# Substitutions in a nanobody against a Maribacter DjlA-domain protein

Target, a co-chaperone DjlA N-terminal domain-containing protein from Maribacter: MNFEISEKLAIVKVIDALIHADGIVHNGEIHAFGKLMKILDFDANFLIQARFLETEQSISMVRNFSQEKKDMLENLMAEMAKADGFVHQKEIDMMENVLSAIKLQMHSSV

Starting nanobody (VHH): QVQLVESGGGLVQAEGSLRLSCLVSGDPFSSSLTGWYRQAPGKQREFVARINSIRIVRYADSVRGRFTISKDNSKKTLYLQMGSLQPEDTAVYYCRLLHRRSYWGQGTQVTVSS

Predicted complex (target, then binder):
């Protein structure tokens, strides 16, 4: 399953906004964001474009993803949390908050 | 190519226990979202449990407290420990691995008799 370009932009915007929600950005999160961009096949032009998106519209698009796309997003965020080679409880807590904030389904019929 | 092989199903009496295993060949097991689904006759396949690459687990409400999902990255094996089994748990259980796309096993039958 591949994401469309507009979907990739929305994902990046949502994750960036949620990472910055408490006003503190850690070096591990910066490195994780770089890995996310590589996994999504994202270059600097797409990052510039994501900055012009509205956060609320990006959240709405992500919430409307199919369950398979939401599952792929969960896996990408798990990879992002591992980006410093080490998973802390803080990163687990942050990922759970991110998943809750975008209302990913925790169970479903497929 | 990724292949998933389930094992450990069978016939068990109510209140019994089973442990399902899913052996994954190919990569990338440790970086994938993995889980279990089940399908009873005449019903749609339903979510049972999943574990992501940082070991965050989720369960369907119907199995919470009775089932435990786990994985062993070195053996590339996903497990489902099923306890307090009831006849309603009777289904074909499928292993799923998600990495760029979904891969499914062929399923293992679990039958719980009263």

The site lay mainly on the target's helices. It included acidic side chains (Glu68, Asp71, Glu74, Glu79), the polar Asn75, a nonpolar patch (Ala78, Val87, Ile92, Met95) and the C-terminal tail from Leu104 to Val110. Residues are numbered sequentially along each chain, without an antibody numbering scheme, and every substitution was made in the binder.

All structures were predicted, and every binding outcome was computed from them rather than measured. The starting nanobody served as the first working design.

## Trial 1: Asp30 and Ile53

This trial put aspartate in place of Ser30 in CDR1 and isoleucine in place of Ser53 in CDR2. Ser30 had grazed target Lys82, and Ser53 had hydrogen-bonded to target Glu79. The pair was expected to hurt binding and was dropped.

Ile53 lay against target Ala78 and Glu79 without that bond, while binder Ile54 lost its packing with target Ala78 and Lys82. Crowding in CDR2 may have contributed.

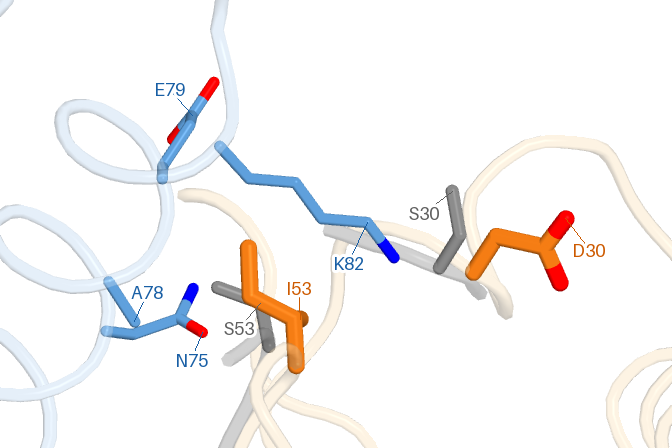
Isoleucine in place of Ser53 and aspartate in place of Ser30, with old side chains gray, new ones orange, and target Asn75, Ala78, Glu79 and Lys82 blue. These views use one predicted model apiece and draw its polar contacts as dashes; a bond that most other predictions lack is treated as absent in the text.

## Trial 2: Val54 and Gly58

CDR2 received valine in place of Ile54 and glycine in place of Arg58. Ile54 had covered target Ala78, Lys82, Val87 and Met95, and Arg58 had rested on target Met106. Predicted binding was about the same, and neither was kept.

Val54 retained its neighbors except Ala78. The pose shifted and binder Arg50 took up contact with target Met106, perhaps compensating for the missing arginine.

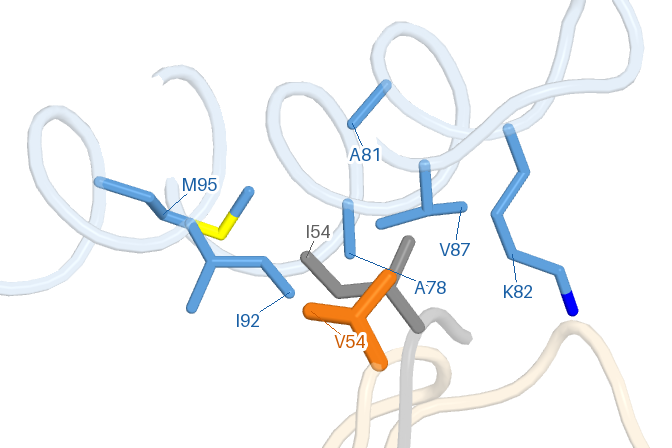
Valine in place of Ile54, near target Ala78, Lys82, Val87 and Met95.

## Trial 3: Asn50 and Ile102

Asparagine in place of Arg50 (CDR2) came with isoleucine in place of Ser102 (CDR3). Arg50 had formed salt bridges with target Asp71 and Glu74, and Ser102 a hydrogen bond with target Glu68. Together they were expected to help, and both entered the working design.

Asn50 scarcely reached Asp71, while Ile102 packed against Glu68. New salt bridges joined binder Arg58 to target Glu74 and binder Arg100 to target Glu79. These may have offset the lost bridges, but neither substitution could be credited separately.

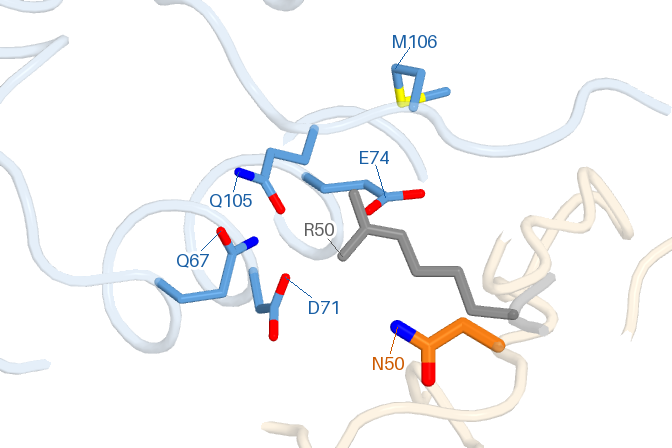
Asparagine in place of Arg50, near target Asp71, Glu74 and Met106.

## Trial 4: Ser52

Serine was tried in place of Asn52, a CDR2 residue hydrogen-bonded to target Glu74. It was expected to hurt greatly and was discarded.

Ser52 made no stable contact with the target. Its side chain was probably too short to span the gap that the amide had bridged.

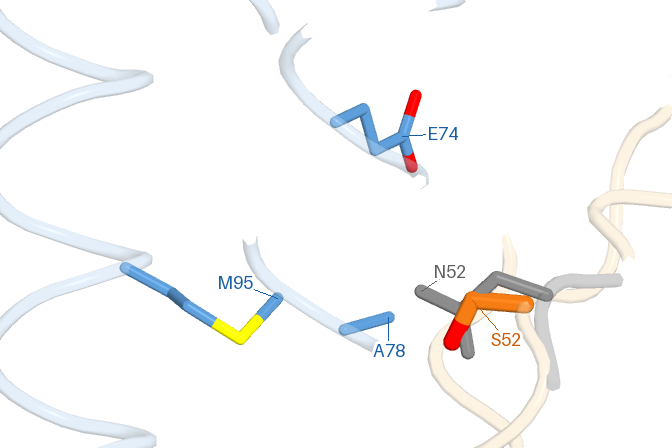
Serine in place of Asn52, near target Glu74, Ala78 and Met95.

## Trial 5: Gly32

CDR1 took glycine in place of Ser32, which had only brushed target Asn75. Little difference was expected, and serine stayed.

Glycine made the same faint contact, and neighboring binder Leu33 traded packing with target Asn75 for Glu74. The serine hydroxyl apparently contributed little.

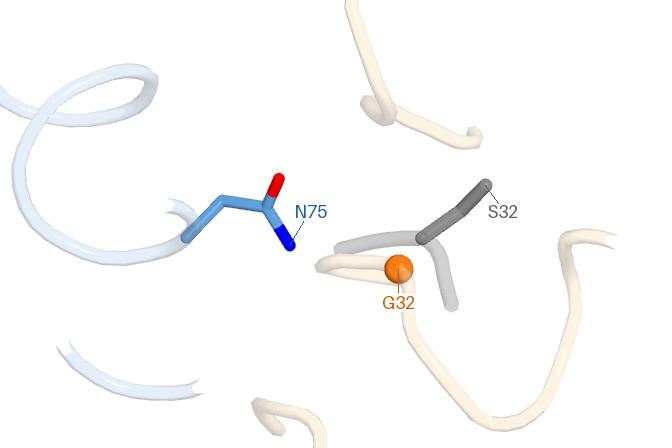
Glycine in place of Ser32, beside target Asn75.

## Trial 6: Tyr102

Tyrosine went in place of Ile102, which had leaned on target Glu68. The substitution was expected to hurt, so isoleucine remained.

Tyr102 kept that contact and added a hydrogen bond to target Asp71. However, binder Leu98 lost its packing with target Asn75, and binder Arg100 its salt bridge to target Glu79. The larger ring may have disturbed CDR3 more than the new bond could repay.

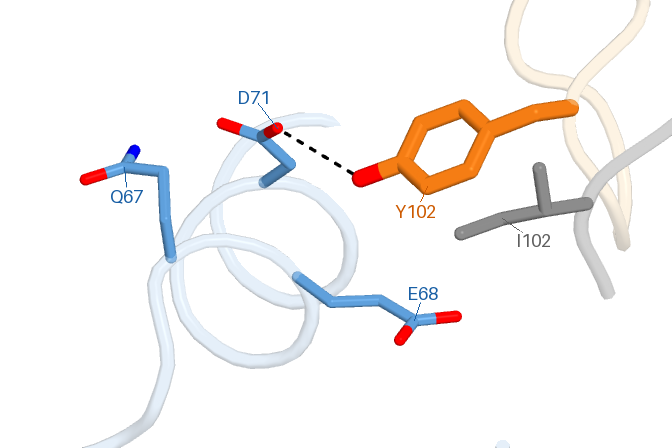
Tyrosine in place of Ile102, near target Gln67, Glu68 and Asp71.

## Trial 7: Arg50 and Ile53

This trial combined arginine in place of Asn50 with isoleucine in place of Ser53. Asn50 had lightly touched target Asp71, as Ser53 had target Ala78, Glu79 and Lys82. Expected to hurt, the combination was set aside.

Arg50 recovered its salt bridges to target Asp71 and Glu74, while binder Arg58 lost its own to Glu74. Ile53 again pressed against Ala78 and Glu79. Its presence in trial 1 as well made it a suspect, though it had not been isolated.

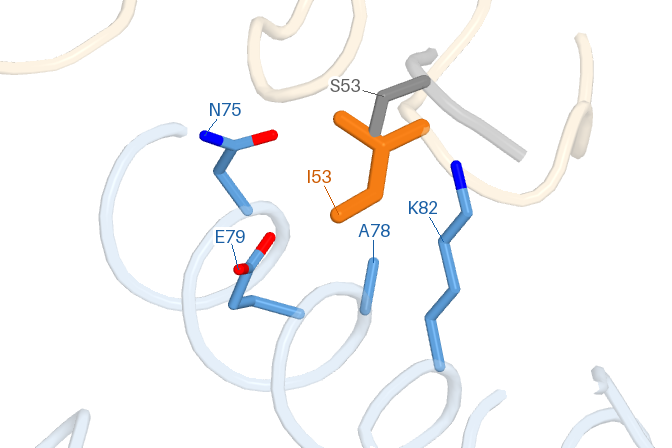
Isoleucine in place of Ser53, near target Ala78, Glu79 and Lys82.

## Trial 8: Tyr30 and Asp56

Tyrosine in place of Ser30 accompanied aspartate in place of Ile56 (CDR2). The Ser30 backbone had hydrogen-bonded to target Lys82, and Ile56 had skimmed target Ile92 and Met95. The pair was expected to hurt severely and was rejected.

The binder could no longer be placed reliably on the target. A carboxylate beside nonpolar residues was a plausible cause, although the bulky tyrosine could also have mattered.

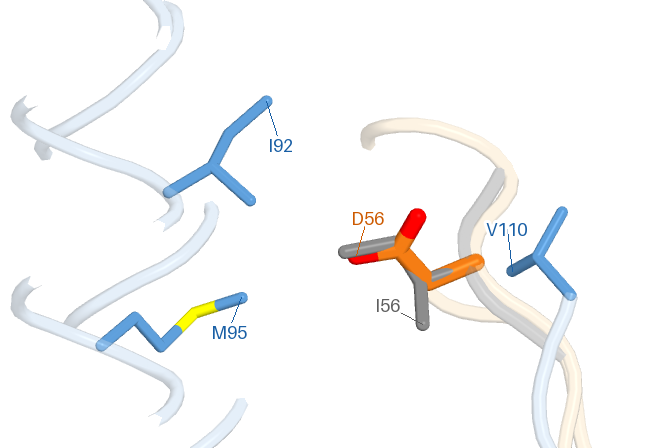
Aspartate in place of Ile56, overlaid on the earlier design's pose near target Ile92, Met95 and Val110.

## Trial 9: Asp52

The next substitution was aspartate in place of Asn52, the hydrogen-bond partner of target Glu74. It was expected to hurt badly, and asparagine was retained.

No dependable pose emerged. Aspartate matches asparagine in size but lacks its donor group and would repel a glutamate. Taken with the serine result, this suggested a need for a hydrogen-bond donor with enough reach.

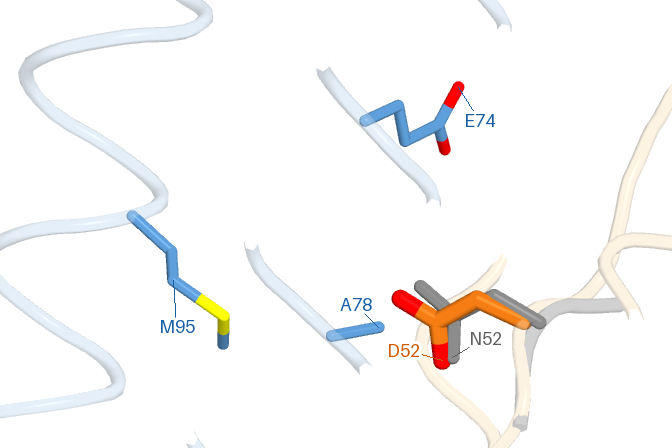
Aspartate in place of Asn52, near target Glu74, Ala78 and Met95.

## Trial 10: Asn96

CDR3 received asparagine in place of Arg96, which had formed a salt bridge with target Asp71. This was expected to hurt sharply and was not adopted.

The prediction gave no trustworthy arrangement of the complex. A short, neutral amide cannot replace that charge pair, which probably helped anchor the loop.

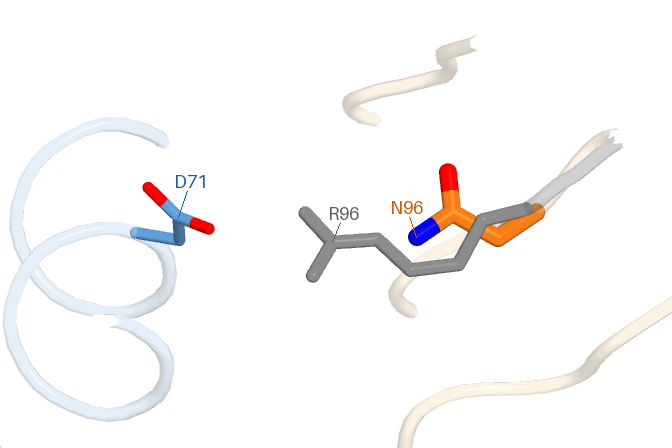
Asparagine in place of Arg96, overlaid on the earlier design's pose beside target Asp71.

## Trial 11: Tyr58 and Glu101

Tyrosine in place of Arg58 was paired with glutamate in place of Arg101 (CDR3). On the target, Arg58 had formed salt bridges with Asp71 and Glu74, hydrogen-bonded to the Gln105 backbone and rested on Met106. Arg101 had no lasting contact. The substitutions were expected to hurt heavily, and both were dropped.

The binder's position became uncertain. Losing positive charge near an acidic surface may explain this, but the individual effects were unresolved, and Arg58 had been dispensable in trial 2, when Arg50 was present.

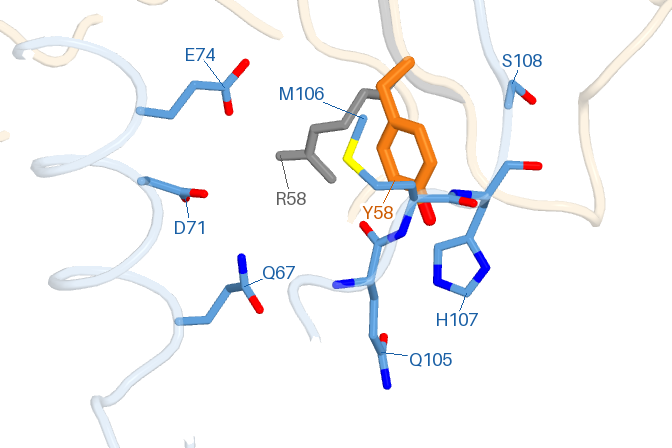
Tyrosine in place of Arg58, overlaid on the earlier design's pose near target Asp71, Glu74, Gln105 and Met106.

## Trial 12: Tyr57 and Arg59

CDR2 took tyrosine in place of Val57 and arginine in place of Tyr59. Val57 had grazed target Ser108 and Ser109, and Tyr59 had shared a backbone hydrogen bond with Ser108. This pair was expected to help and was carried forward.

Tyr57 bonded backbone to backbone with target His107 and lay along His107, Ser108 and Ser109. Arg59 had no stable target partner. The backbone of binder Arg55 gained a hydrogen bond to target Ser109, while binder Arg58 lost its bridge to target Glu74. A closer fit to the tail possibly accounted for the joint gain.

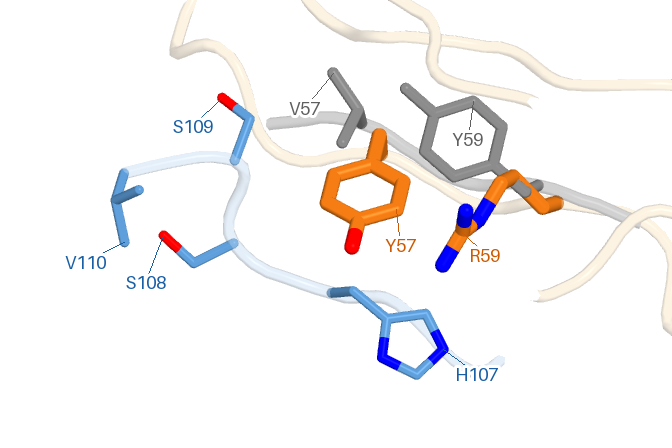
Tyrosine in place of Val57 and arginine in place of Tyr59, beside target His107 to Val110.

## Trial 13: Ser57 and Arg99

Serine in place of Tyr57 came with arginine in place of His99 (CDR3). Tyr57 had held target His107 to Ser109, whereas His99 had hardly reached target Asn75 and Glu79. The working design was retained, as the pair was expected to hurt.

Ser57 let go of the tail, and binder Arg55 lost a backbone bond to target Ser109. Arg99 formed a salt bridge with target Glu79, but binder Arg100 lost its own, so the exchange probably did little to offset those losses.

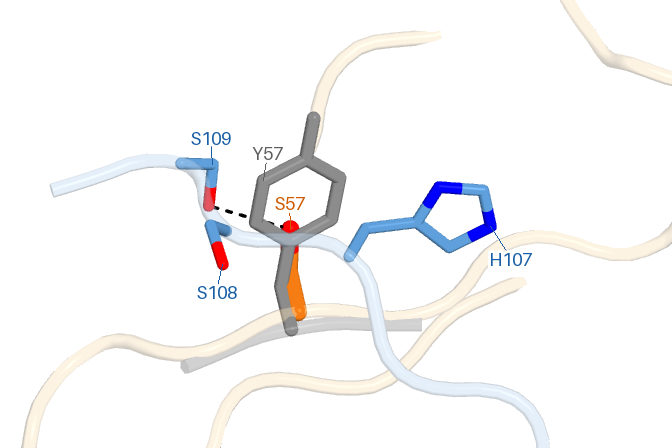
Serine in place of Tyr57, near target His107, Ser108 and Ser109.

## Trial 14: Phe57 and Val102

This trial put phenylalanine in place of Tyr57 and valine in place of Ile102. The old residues had contacted the target's tail and Glu68, respectively. Although chemically conservative, the substitutions were expected to hurt greatly and were discarded.

Val102 still met Glu68, but Phe57 had no persistent contact. Binder Arg55 lost its bonds to target Ser109, and binder Arg58 its packing with target Leu104. The tyrosine hydroxyl may have supported this arrangement, though a cost from valine could not be excluded.

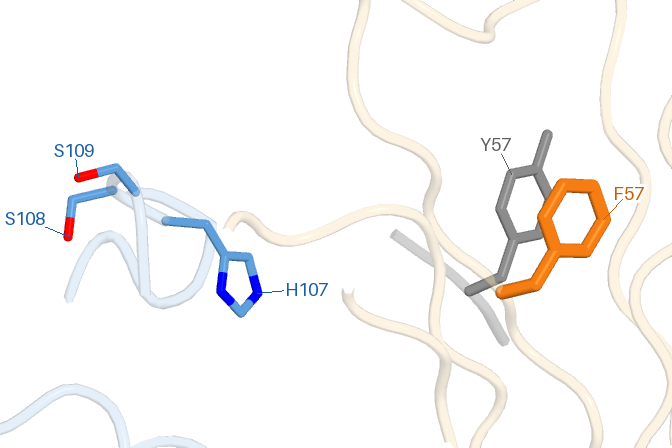
Phenylalanine in place of Tyr57, near target His107, Ser108 and Ser109.

## Trial 15: Asp33 and Arg57

Aspartate in place of Leu33 (CDR1) was combined with arginine in place of Tyr57. Leu33 had packed against target Asp71 and Asn75, with a backbone hydrogen bond to the latter, and Tyr57 had lined the tail. Expected to hurt severely, the pair went no further.

No reliable complex was predicted. Asp33 would have brought negative charge close to target Asp71, and removing Tyr57 may have added to the damage.

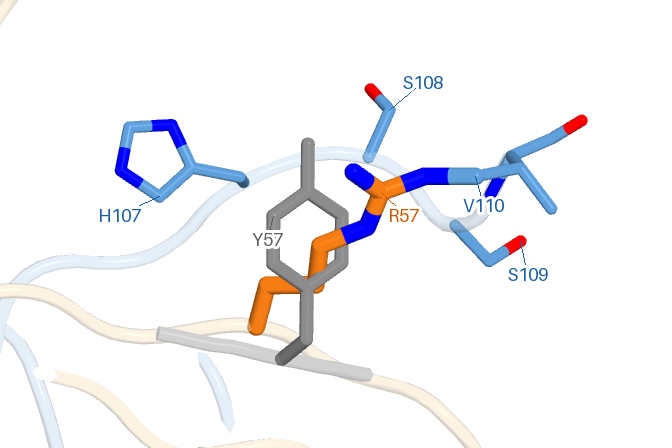
Arginine in place of Tyr57, beside target His107 to Val110.

## Trial 16: Ile31 and Gly99

The binder received isoleucine in place of Ser31 (CDR1) and glycine in place of His99. Both old residues had brushed target Asn75 and Glu79, and Ser31 also target Lys82. The substitutions were expected to hurt badly, and neither was kept.

Ile31 packed against Glu79, while Gly99 only grazed Asn75. The pose shifted, costing binder Leu98, Arg100 and Ile102 their respective contacts with target Asn75, Glu79 and Glu68. Glycine may have loosened CDR3, or isoleucine may have displaced it.

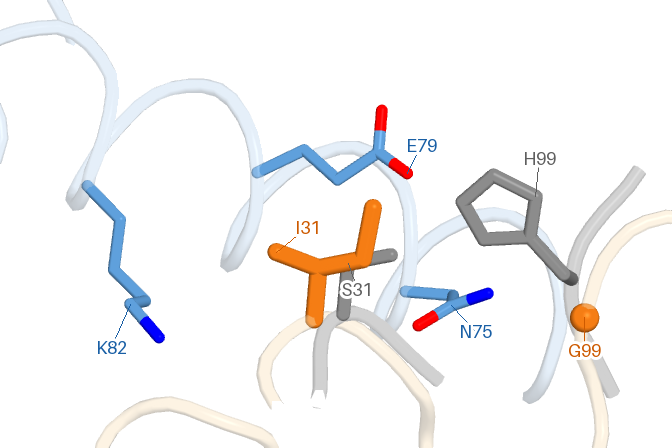
Isoleucine in place of Ser31 and glycine in place of His99, near target Asn75, Glu79 and Lys82.

## Trial 17: Arg50

Arginine was tried alone in place of Asn50, which had only marginal contact with target Asp71. It was expected to help and joined the working design.

Arg50 formed salt bridges with target Asp71 and Glu74 and rested on target Leu104. In a shifted pose, binder Phe47, Ile54 and Ile56 gained packing with target Met106, Ala78 and Met95, respectively. These gains apparently outweighed lost tail contacts at binder Arg55 and Ile56. The result suggested that removing Arg50 had not driven the gain in trial 3, although the surrounding sequence had since changed.

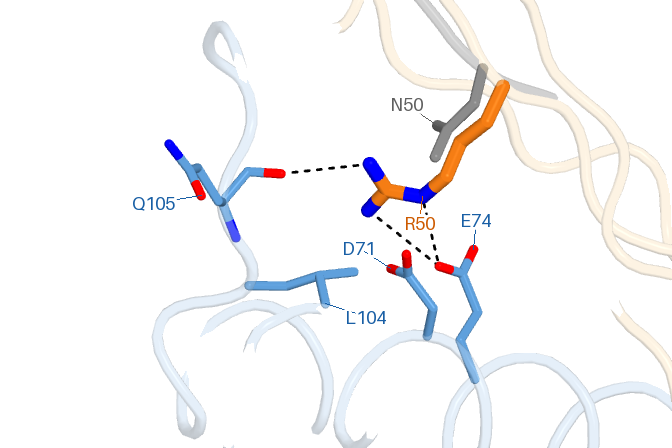
Arginine in place of Asn50, near target Asp71, Glu74 and Leu104.

## Trial 18: Ile53 and Val98

Isoleucine in place of Ser53 accompanied valine in place of Leu98 (CDR3). Ser53 had skimmed target Ala78, Glu79 and Lys82, and Leu98 had sat against target Asp71, Met72 and Asn75. The pair was expected to hurt heavily and was rejected.

The binder could not be positioned with confidence. The shorter valine may have fallen short of the helix, while Ile53 had already appeared in other unfavorable pairs.

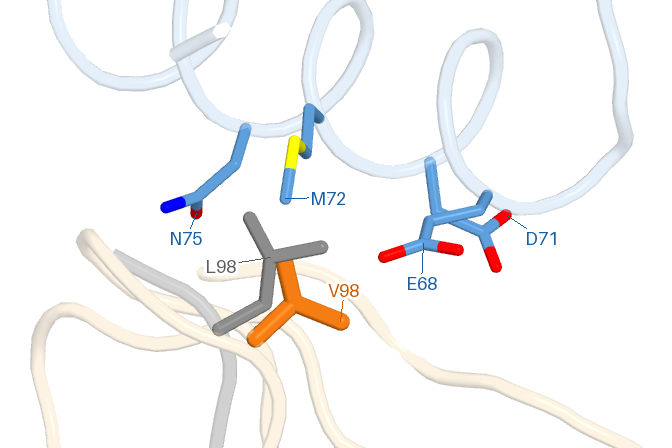
Valine in place of Leu98, near target Asp71, Met72 and Asn75.

## The final design

The best design overall came from trial 17: QVQLVESGGGLVQAEGSLRLSCLVSGDPFSSSLTGWYRQAPGKQREFVARINSIRIYRRADSVRGRFTISKDNSKKTLYLQMGSLQPEDTAVYYCRLLHRRIYWGQGTQVTVSS

It carried tyrosine in place of Val57, arginine in place of Tyr59 and isoleucine in place of Ser102, with the original Arg50 restored. Together these were expected to help greatly relative to the start, although confidence in the predicted interface was only moderate.

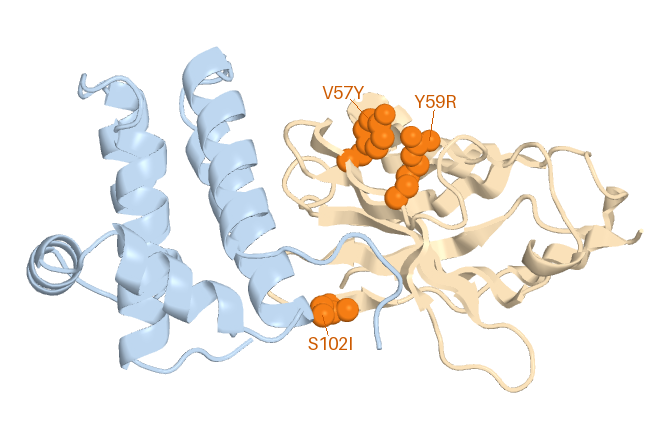
The whole final complex, with the target pale blue, the binder pale orange and side chains that differ from the start as orange spheres.

## What the predictions favored

The predictions favored positive charge facing the target's acidic helix, with binder Arg50 and Arg96 at target Asp71, Arg50 also at target Glu74, and binder Arg100 at target Glu79. At binder position 52, they strongly preferred asparagine, a neutral donor able to reach Glu74.

Aliphatic side chains surrounded these polar contacts. Binder Leu33 and Leu98 lay against target Asp71 and Asn75, binder Ile54 and Ile56 covered the patch around target Met95, and binder Ile102 met target Glu68. Binder Phe47 and Arg58 packed against the tail. Tyr57 and Arg59 were favored as a pair, but neither was among the final design's main contacts, so their role remained uncertain.

The predictions argued against shortening or acidifying binder Asn52, neutralizing Arg96 and putting tyrosine at position 102. On the weaker evidence of paired substitutions, they also disfavored acidic residues at binder positions 33, 56 and 101, isoleucine at 53, valine at 98, glycine at 99 and replacement of Tyr57.